The starting design is a 64-residue minibinder that lays two helices against a halobacterial output domain-containing protein from Halobacteria.

Starting design: QSFESYSNEIQEYILMAPEMAKNLIRYIKKYGKRKTKKVIEQIKIMIIFLLDFLKDLLKLIAAQ

Target, possibly one domain of the full protein: MVEERLTDGRRIAQFLASEVTGHGDDLDALAVTDADPDVEPSPDGTFAYAIDCGGERVAGVYVQPDRVRIEFERAVDPVAEAASAEGLRVRPKAAEPPRTLVFVEDGAQVKWLLPALRAVAVCSDG

Structure prediction before any mutation:
Amino acid sequence: MVEERLTDGRRIAQFLASEVTGHGDDLDALAVTDADPDVEPSPDGTFAYAIDCGGERVAGVYVQPDRVRIEFERAVDPVAEAASAEGLRVRPKAAEPPRTLVFVEDGAQVKWLLPALRAVAVCSDG
Amino acid sequence: QSFESYSNEIQEYILMAPEMAKNLIRYIKKYGKRKTKKVIEQIKIMIIFLLDFLKDLLKLIAAQ
Repeated sequence: MVEERLTDGRRIAQFLASEVTGHGDDLDALAVTDADPDVEPSPDGTFAYAIDCGGERVAGVYVQPDRVRIEFERAVDPVAEAASAEGLRVRPKAAEPPRTLVFVEDGAQVKWLLPALRAVAVCSDG
Repeated sequence: QSFESYSNEIQEYILMAPEMAKNLIRYIKKYGKRKTKKVIEQIKIMIIFLLDFLKDLLKLIAAQ
């Protein structure tokens, strides 16, 4: 039996931003930047905001109508491992440098992302 | 009418909105005295996102 869940990509992204900025603890180095409060979802994903660590961009957050796609640009292997271990959908992206795509498909999955966020929050090594 | 009679979507909003408010309060307590441009902008976006979230919750409840 499939239960309806919060799958609106804009609201998932807003909850995610709240966790990034205000969760505290080992996420304190992270910040949300370049946020578009009026973002409109699209099938290919519309850029909603970046996640920075120590002033350098570590991920881009894109909204689709029914999910969020996060493109991690740093710590791509640890992120893939951590997100997969929590059961999130993860895909490699062959770019230069390579990226890890993580999908957050409902509001409950935002908390499952925390280990991946911790993996990028260790940004001291540039 | 009990919490369990709301749709699953509304239930998730009701559970998540307090977390967003708690995150905002925590951020203000930790960084609010700095009053730098970056801190103020971060607080602003957190407030805007929380208000949008609550506005949608209200619309969903009114539509039930």

Binder helix 1 runs from the target's L6 loop along the helix bearing F15 and S18. Binder helix 2 meets target R11, Q14 and T21 and reaches across to V32 and P37. Every structure and binding effect described here is predicted by computation, not measured. Each trial mutates the best design so far, called the reference.

## Trial 1: D56E

Problem: Following D56E, how does the binder compare with the reference in predicted binding?

Solution: It is predicted to bind better, and D56E is kept. In helix 2, either acid packs against target R11 and forms a salt bridge with it, close to the like charge of target D8. The contacts do not explain the gain, though glutamate's longer reach may improve the geometry.

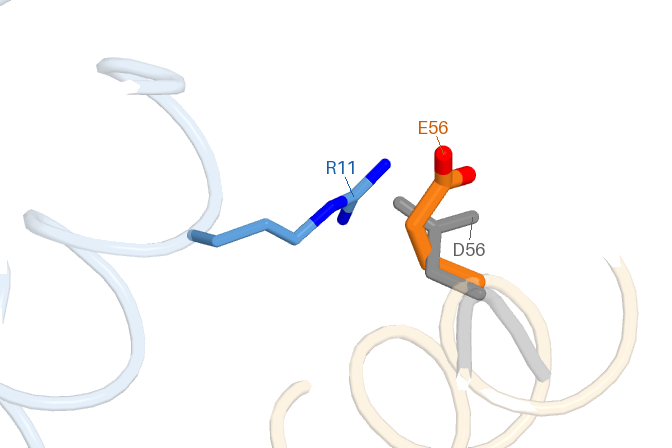
D56E beside target R11, with the old side chain gray, the new one orange and target residues blue. Here and below, any dashes link polar atoms that lie close in one sampled model; the text counts only contacts that most of the models share.

## Trial 2: F53Y

Problem: Is the F53Y variant expected to bind less or more avidly than the reference?

Solution: Less avidly, by prediction, so F53 stays. This helix 2 ring rests on target L6 and R11, whereas tyrosine keeps only R11. The added hydroxyl probably suits the nonpolar leucine surface poorly.

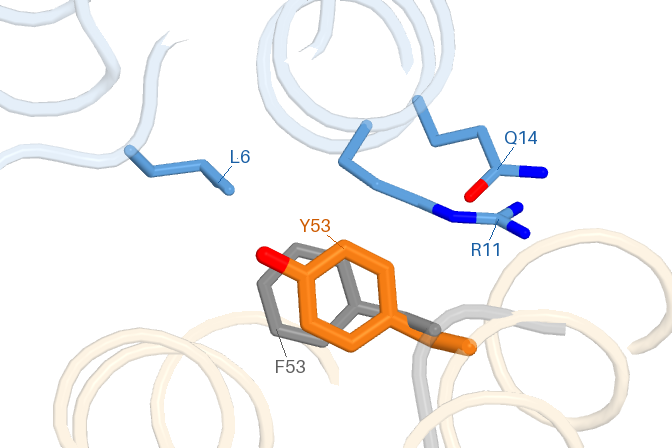
F53Y with target L6, R11 and Q14.

## Trial 3: E19D

Problem: Say whether E19D raises predicted binding.

Solution: It doesn't; predicted binding is flat, and the reference stands. The shorter acid in helix 1 retains packing against target F15 and the salt bridge to K111. It also avoids the like charge of the target's own E19, to no evident benefit.

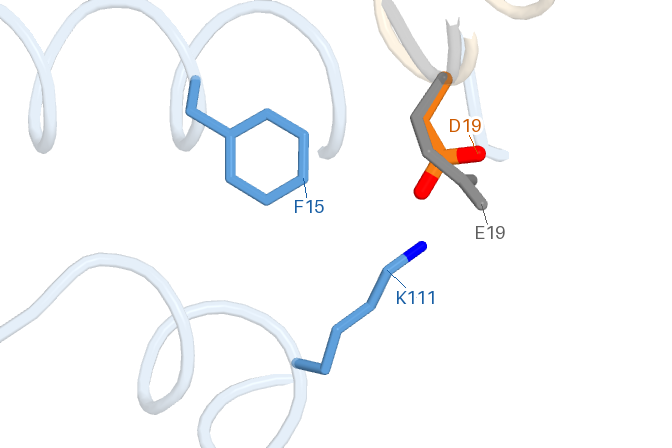
E19D with target F15 and K111.

## Trial 4: R26F

Problem: Is the R26F variant a predicted improvement over the reference?

Solution: No, it's on par and is not kept. Arginine in helix 1 hydrogen bonds to the backbone of target G22, while phenylalanine lies against target G24. One contact may compensate for the other.

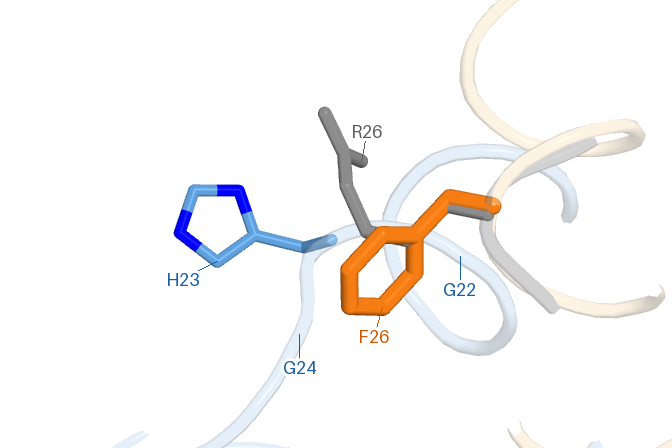
R26F with target G22, H23 and G24.

## Trial 5: Y27F

Problem: After Y27F, how does modelled binding compare with that of the reference?

Solution: It is comparable, and Y27 stays. Either ring at this helix 1 position only grazes target T21, which suggests that the hydroxyl contributes little.

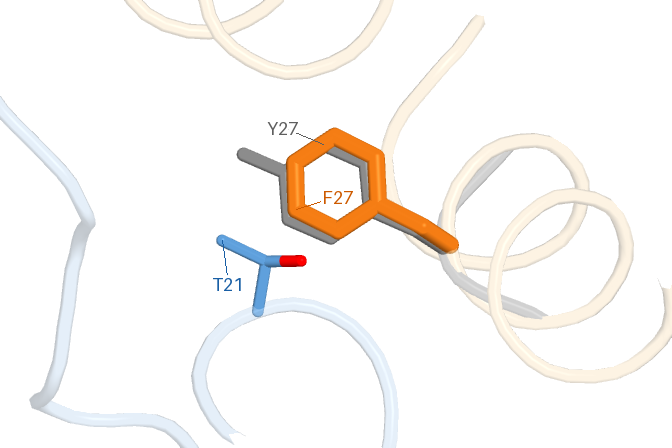
Y27F with target T21.

## Trial 6: M16V and E56Q

Problem: Is the variant with M16V and E56Q predicted to bind less or more avidly than the reference?

Solution: More avidly in the model, and both mutations carry forward. In helix 1, methionine touches target L6, F15 and G107, while the smaller valine touches only F15. In helix 2, glutamine still lies against target R11, trades the salt bridge for a hydrogen bond, and removes a negative charge near target D8. Relief of that repulsion may help, but neither mutation is tested alone.

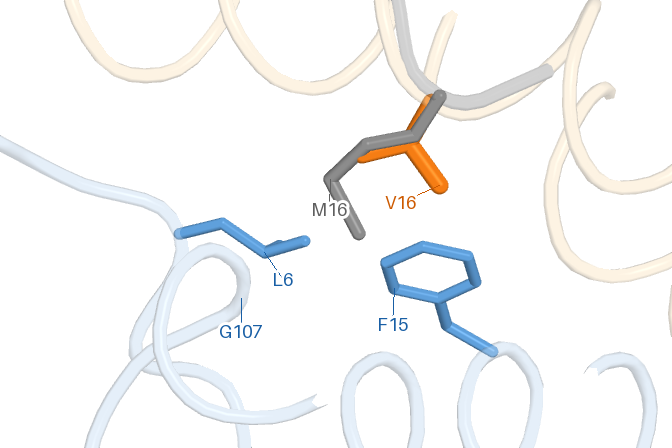
M16V with target L6, F15 and G107.

## Trial 7: M20V and M46H

Problem: Say whether M20V with M46H raises computed binding.

Solution: It doesn't; it lowers it sharply, and both methionines stay. Valine in helix 1 keeps target F15 and S18 but no longer reaches Q14. Histidine in helix 2 leaves target T21 to touch and hydrogen bond with S18. Binder Y27 gains packing on T21, but binder Y31, F49 and D52 lose contact with target D28, Y49 and R10, respectively. Long, flexible nonpolar side chains may fit best here, though the blame cannot be divided.

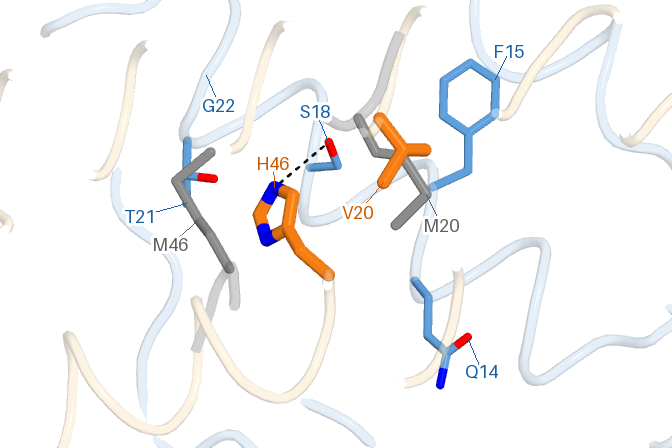
M20V and M46H with target Q14, F15, S18, T21 and G22.

## Trial 8: E9W

Problem: Does E9W improve on the reference in predicted binding?

Solution: No, it's a step backward and is dropped. Glutamate in helix 1 sits near the like charge of target E4, while tryptophan finds no stable contact. Binder Q56 also loses its hydrogen bond to target R11. A bulky ring without a partner may be unfavorable here, but the cause is uncertain.

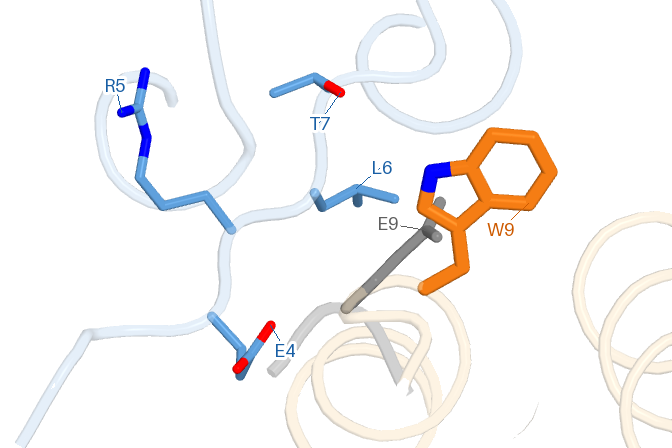
E9W with target E4, R5, L6 and T7.

## Trial 9: K44R

Problem: Following K44R, how does the binder compare with the reference?

Solution: It is predicted to bind comparably, and K44 stays. Both side chains are positive, and neither makes lasting contact with the target from this helix 2 position.

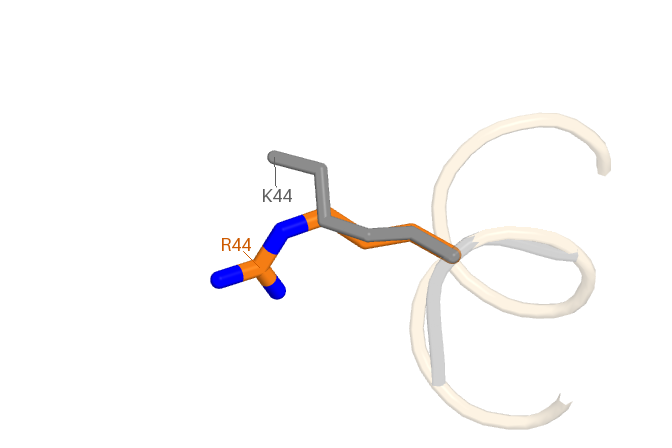
K44R, with no target residue close enough to draw.

## Trial 10: Q42L

Problem: Is the Q42L variant expected to bind less or more avidly than the reference?

Solution: Far less avidly, by prediction, so Q42 stays. This helix 2 glutamine packs against target A31 and hydrogen bonds to the strand backbone at V32. Leucine's side chain cannot form that bond and meets target T21 and G22 in a shifted pose. Binder E12 gains hydrogen bonds to target T7 and D8, but binder Y13 leaves target L6, and binder E19 parts from target K111 and E19. The glutamine probably holds the binder in register.

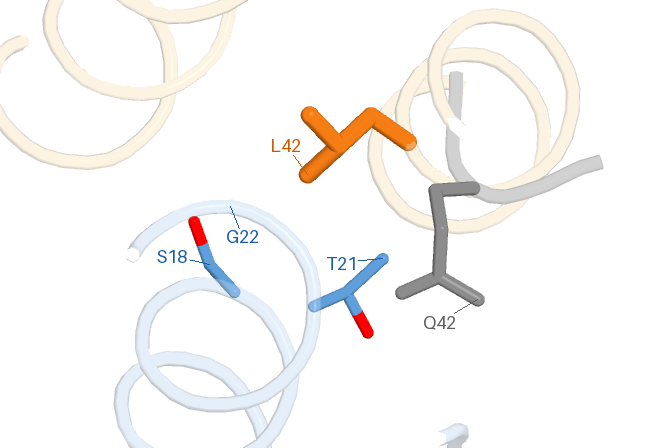
Q42L with target S18, T21 and G22, the old binder laid onto the new pose.

## Trial 11: E9K

Problem: Say whether E9K raises predicted binding.

Solution: It doesn't; the prediction is flat, and E9 stays. Lysine removes the like-charge pairing between helix 1 and target E4 but only brushes that residue, while binder Y27 settles against target T21. Charge at position 9 seems to matter little.

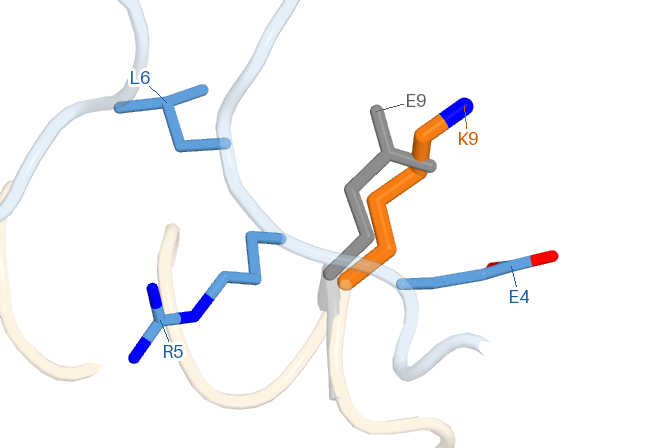
E9K with target E4, R5 and L6.

## Trial 12: N23H and Q42W

Problem: Is the variant with N23H and Q42W a predicted improvement over the reference?

Solution: No, it's a large step backward, and both are dropped. In the reference, N23 in helix 1 hydrogen bonds to target S18 and E19 and nestles against S18 and G22, while Q42 in helix 2 bonds to the target's V32 backbone. The variant cannot be placed reliably, so its contacts are unknown. Bulkier rings may disrupt these polar anchors, but their separate effects are unresolved.

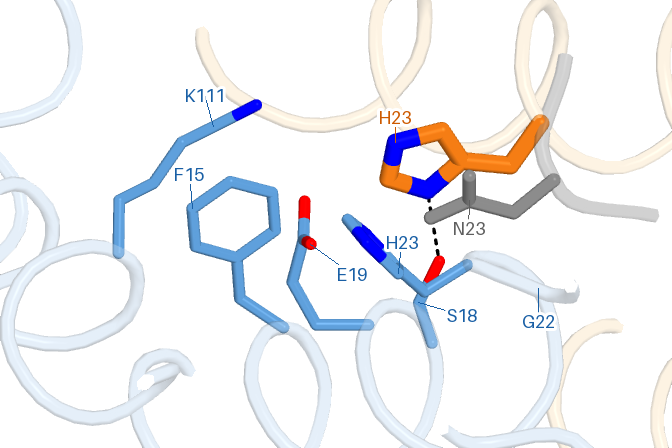
N23H with target F15, S18, E19, G22, H23 and K111.

## Trial 13: S2N

Problem: With S2N, how does computed binding compare with that of the reference?

Solution: It is comparable, and S2 stays. The position lies in a loop at the binder's N-terminus, where neither small polar residue steadily engages the target.

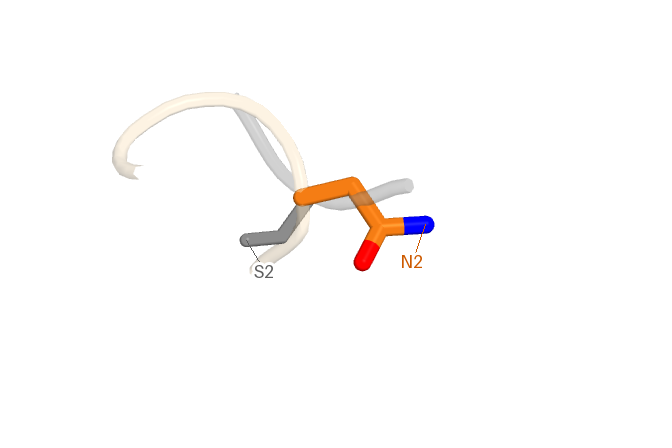
S2N, with no target residue near enough to show.

## Trial 14: P18G

Problem: Is the P18G variant predicted to bind less or more avidly than the reference?

Solution: More avidly in the model, and P18G is kept. Neither residue makes steady contact with the target, but binder V16 and Y27 now pack against target L6 and T21, respectively, while binder Q56 loses its hydrogen bond to target R11. Proline interrupts a helix's backbone hydrogen bonding, so removing it may let helix 1 seat better.

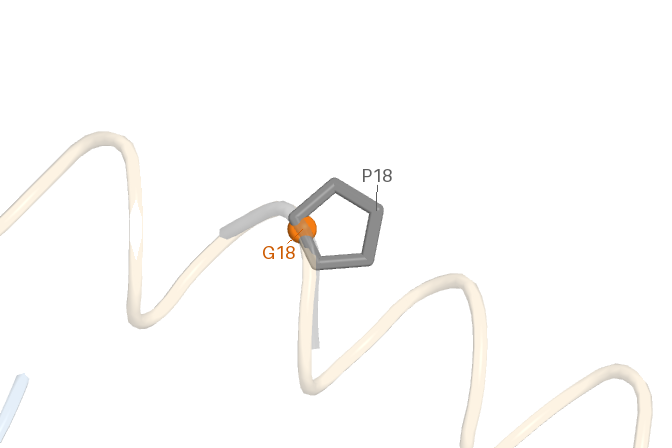
P18G, with no target residue in drawing range.

## Trial 15: I45L

Problem: Say whether I45L raises modelled binding.

Solution: It doesn't; modelled binding is level, and I45 stays. Both isomers in helix 2 cover target V32 and A35, a nonpolar patch that seems to accept either shape. Elsewhere, binder Q42 loses its packing on target A31, and binder E12 nears the like charge of target D106.

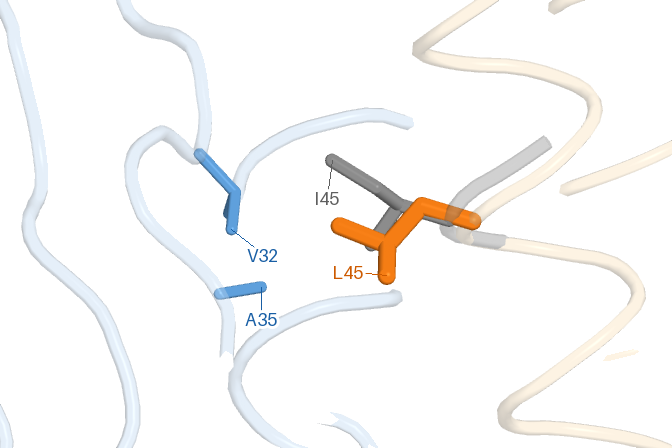
I45L with target V32 and A35.

## Trial 16: I48Y

Problem: Does I48Y improve on the reference in expected binding?

Solution: No, it's on par and is not kept. Isoleucine in helix 2 only skims target P37, and tyrosine finds no lasting contact, so the position appears peripheral.

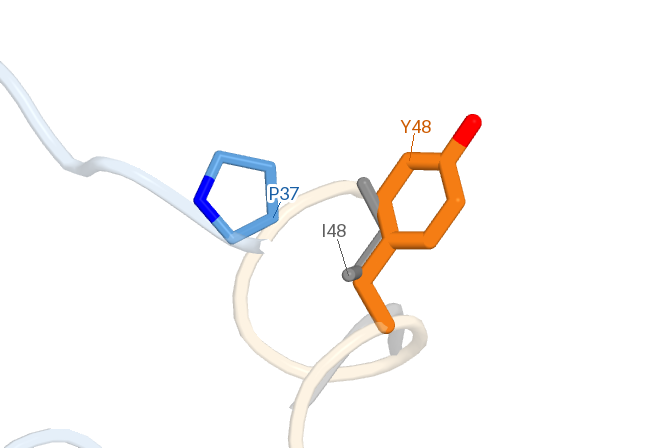
I48Y with target P37.

## Trial 17: S7L and F53T

Problem: Following S7L and F53T, how does the binder compare with the reference?

Solution: It is predicted to bind far worse, and neither mutation is kept. Binder loop position 7 loses a faint touch on target E4. In helix 2, threonine gives up the ring's packing on target L6 and R11 for a hydrogen bond to Q14. Binder E9 also leaves target E4, and binder E12 loses its bond to the target's L6 backbone. Given F53Y, the missing ring is the likelier cause, although F53T is not tested alone.

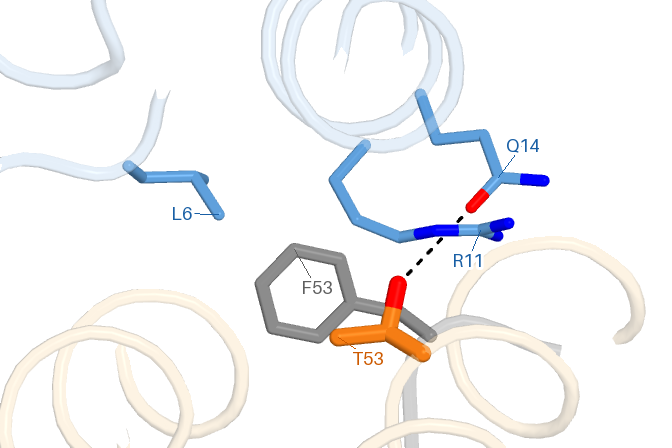
F53T with target L6, R11 and Q14.

## Trial 18: F49I and D52T

Problem: Is the variant with F49I and D52T expected to bind less or more avidly than the reference?

Solution: Less avidly, by prediction, so the reference stands. In helix 2, phenylalanine spans target Q14, A17, P37 and Y49, while isoleucine reaches only Q14. Aspartate forms salt bridges with target R10 and R11 and a hydrogen bond with Q14, whereas threonine merely rests on Q14. Binder I48 picks up target P37, and binder E9 loses target E4. Lost packing, lost charge pairing or both could be responsible.

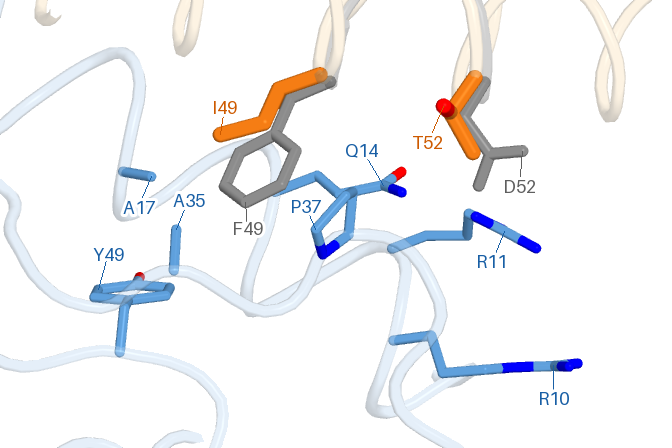
F49I and D52T with target R10, R11, Q14, A17, A35, P37 and Y49.

## The best design and what the target favors

The best design comes from trial 14. It differs from the start by M16V, P18G and D56Q, and is predicted to bind far better, with a confidently modelled interface.

Final design: QSFESYSNEIQEYILVAGEMAKNLIRYIKKYGKRKTKKVIEQIKIMIIFLLDFLKQLLKLIAAQ

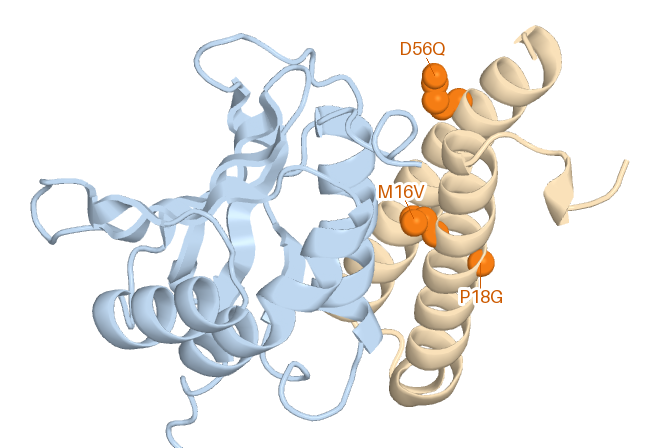
The final complex, with the target pale blue, the binder pale orange and side chains that differ from the start as orange spheres.

The predictions favor nonpolar packing held in place by polar anchors. Binder position 53 does best with phenylalanine against target L6 and R11, and position 42 with glutamine bonded to the target's V32 backbone. Paired mutations suggest, less certainly, keeping the binder's methionines at 20 and 46, asparagine at 23 by target S18 and E19, an aromatic ring at 49, and an acid at 52 facing target R10 and R11.

They also favor binder V16 together with a neutral Q56, and glycine over proline at 18. Binder positions 2, 19, 26, 27, 44, 45 and 48 tolerate the substitutions tried without gain. The changes to avoid, by prediction, are tryptophan at 9, a hydroxyl on the ring at 53, trimming the large packing side chains, and replacing the anchoring amides with nonpolar or bulky groups.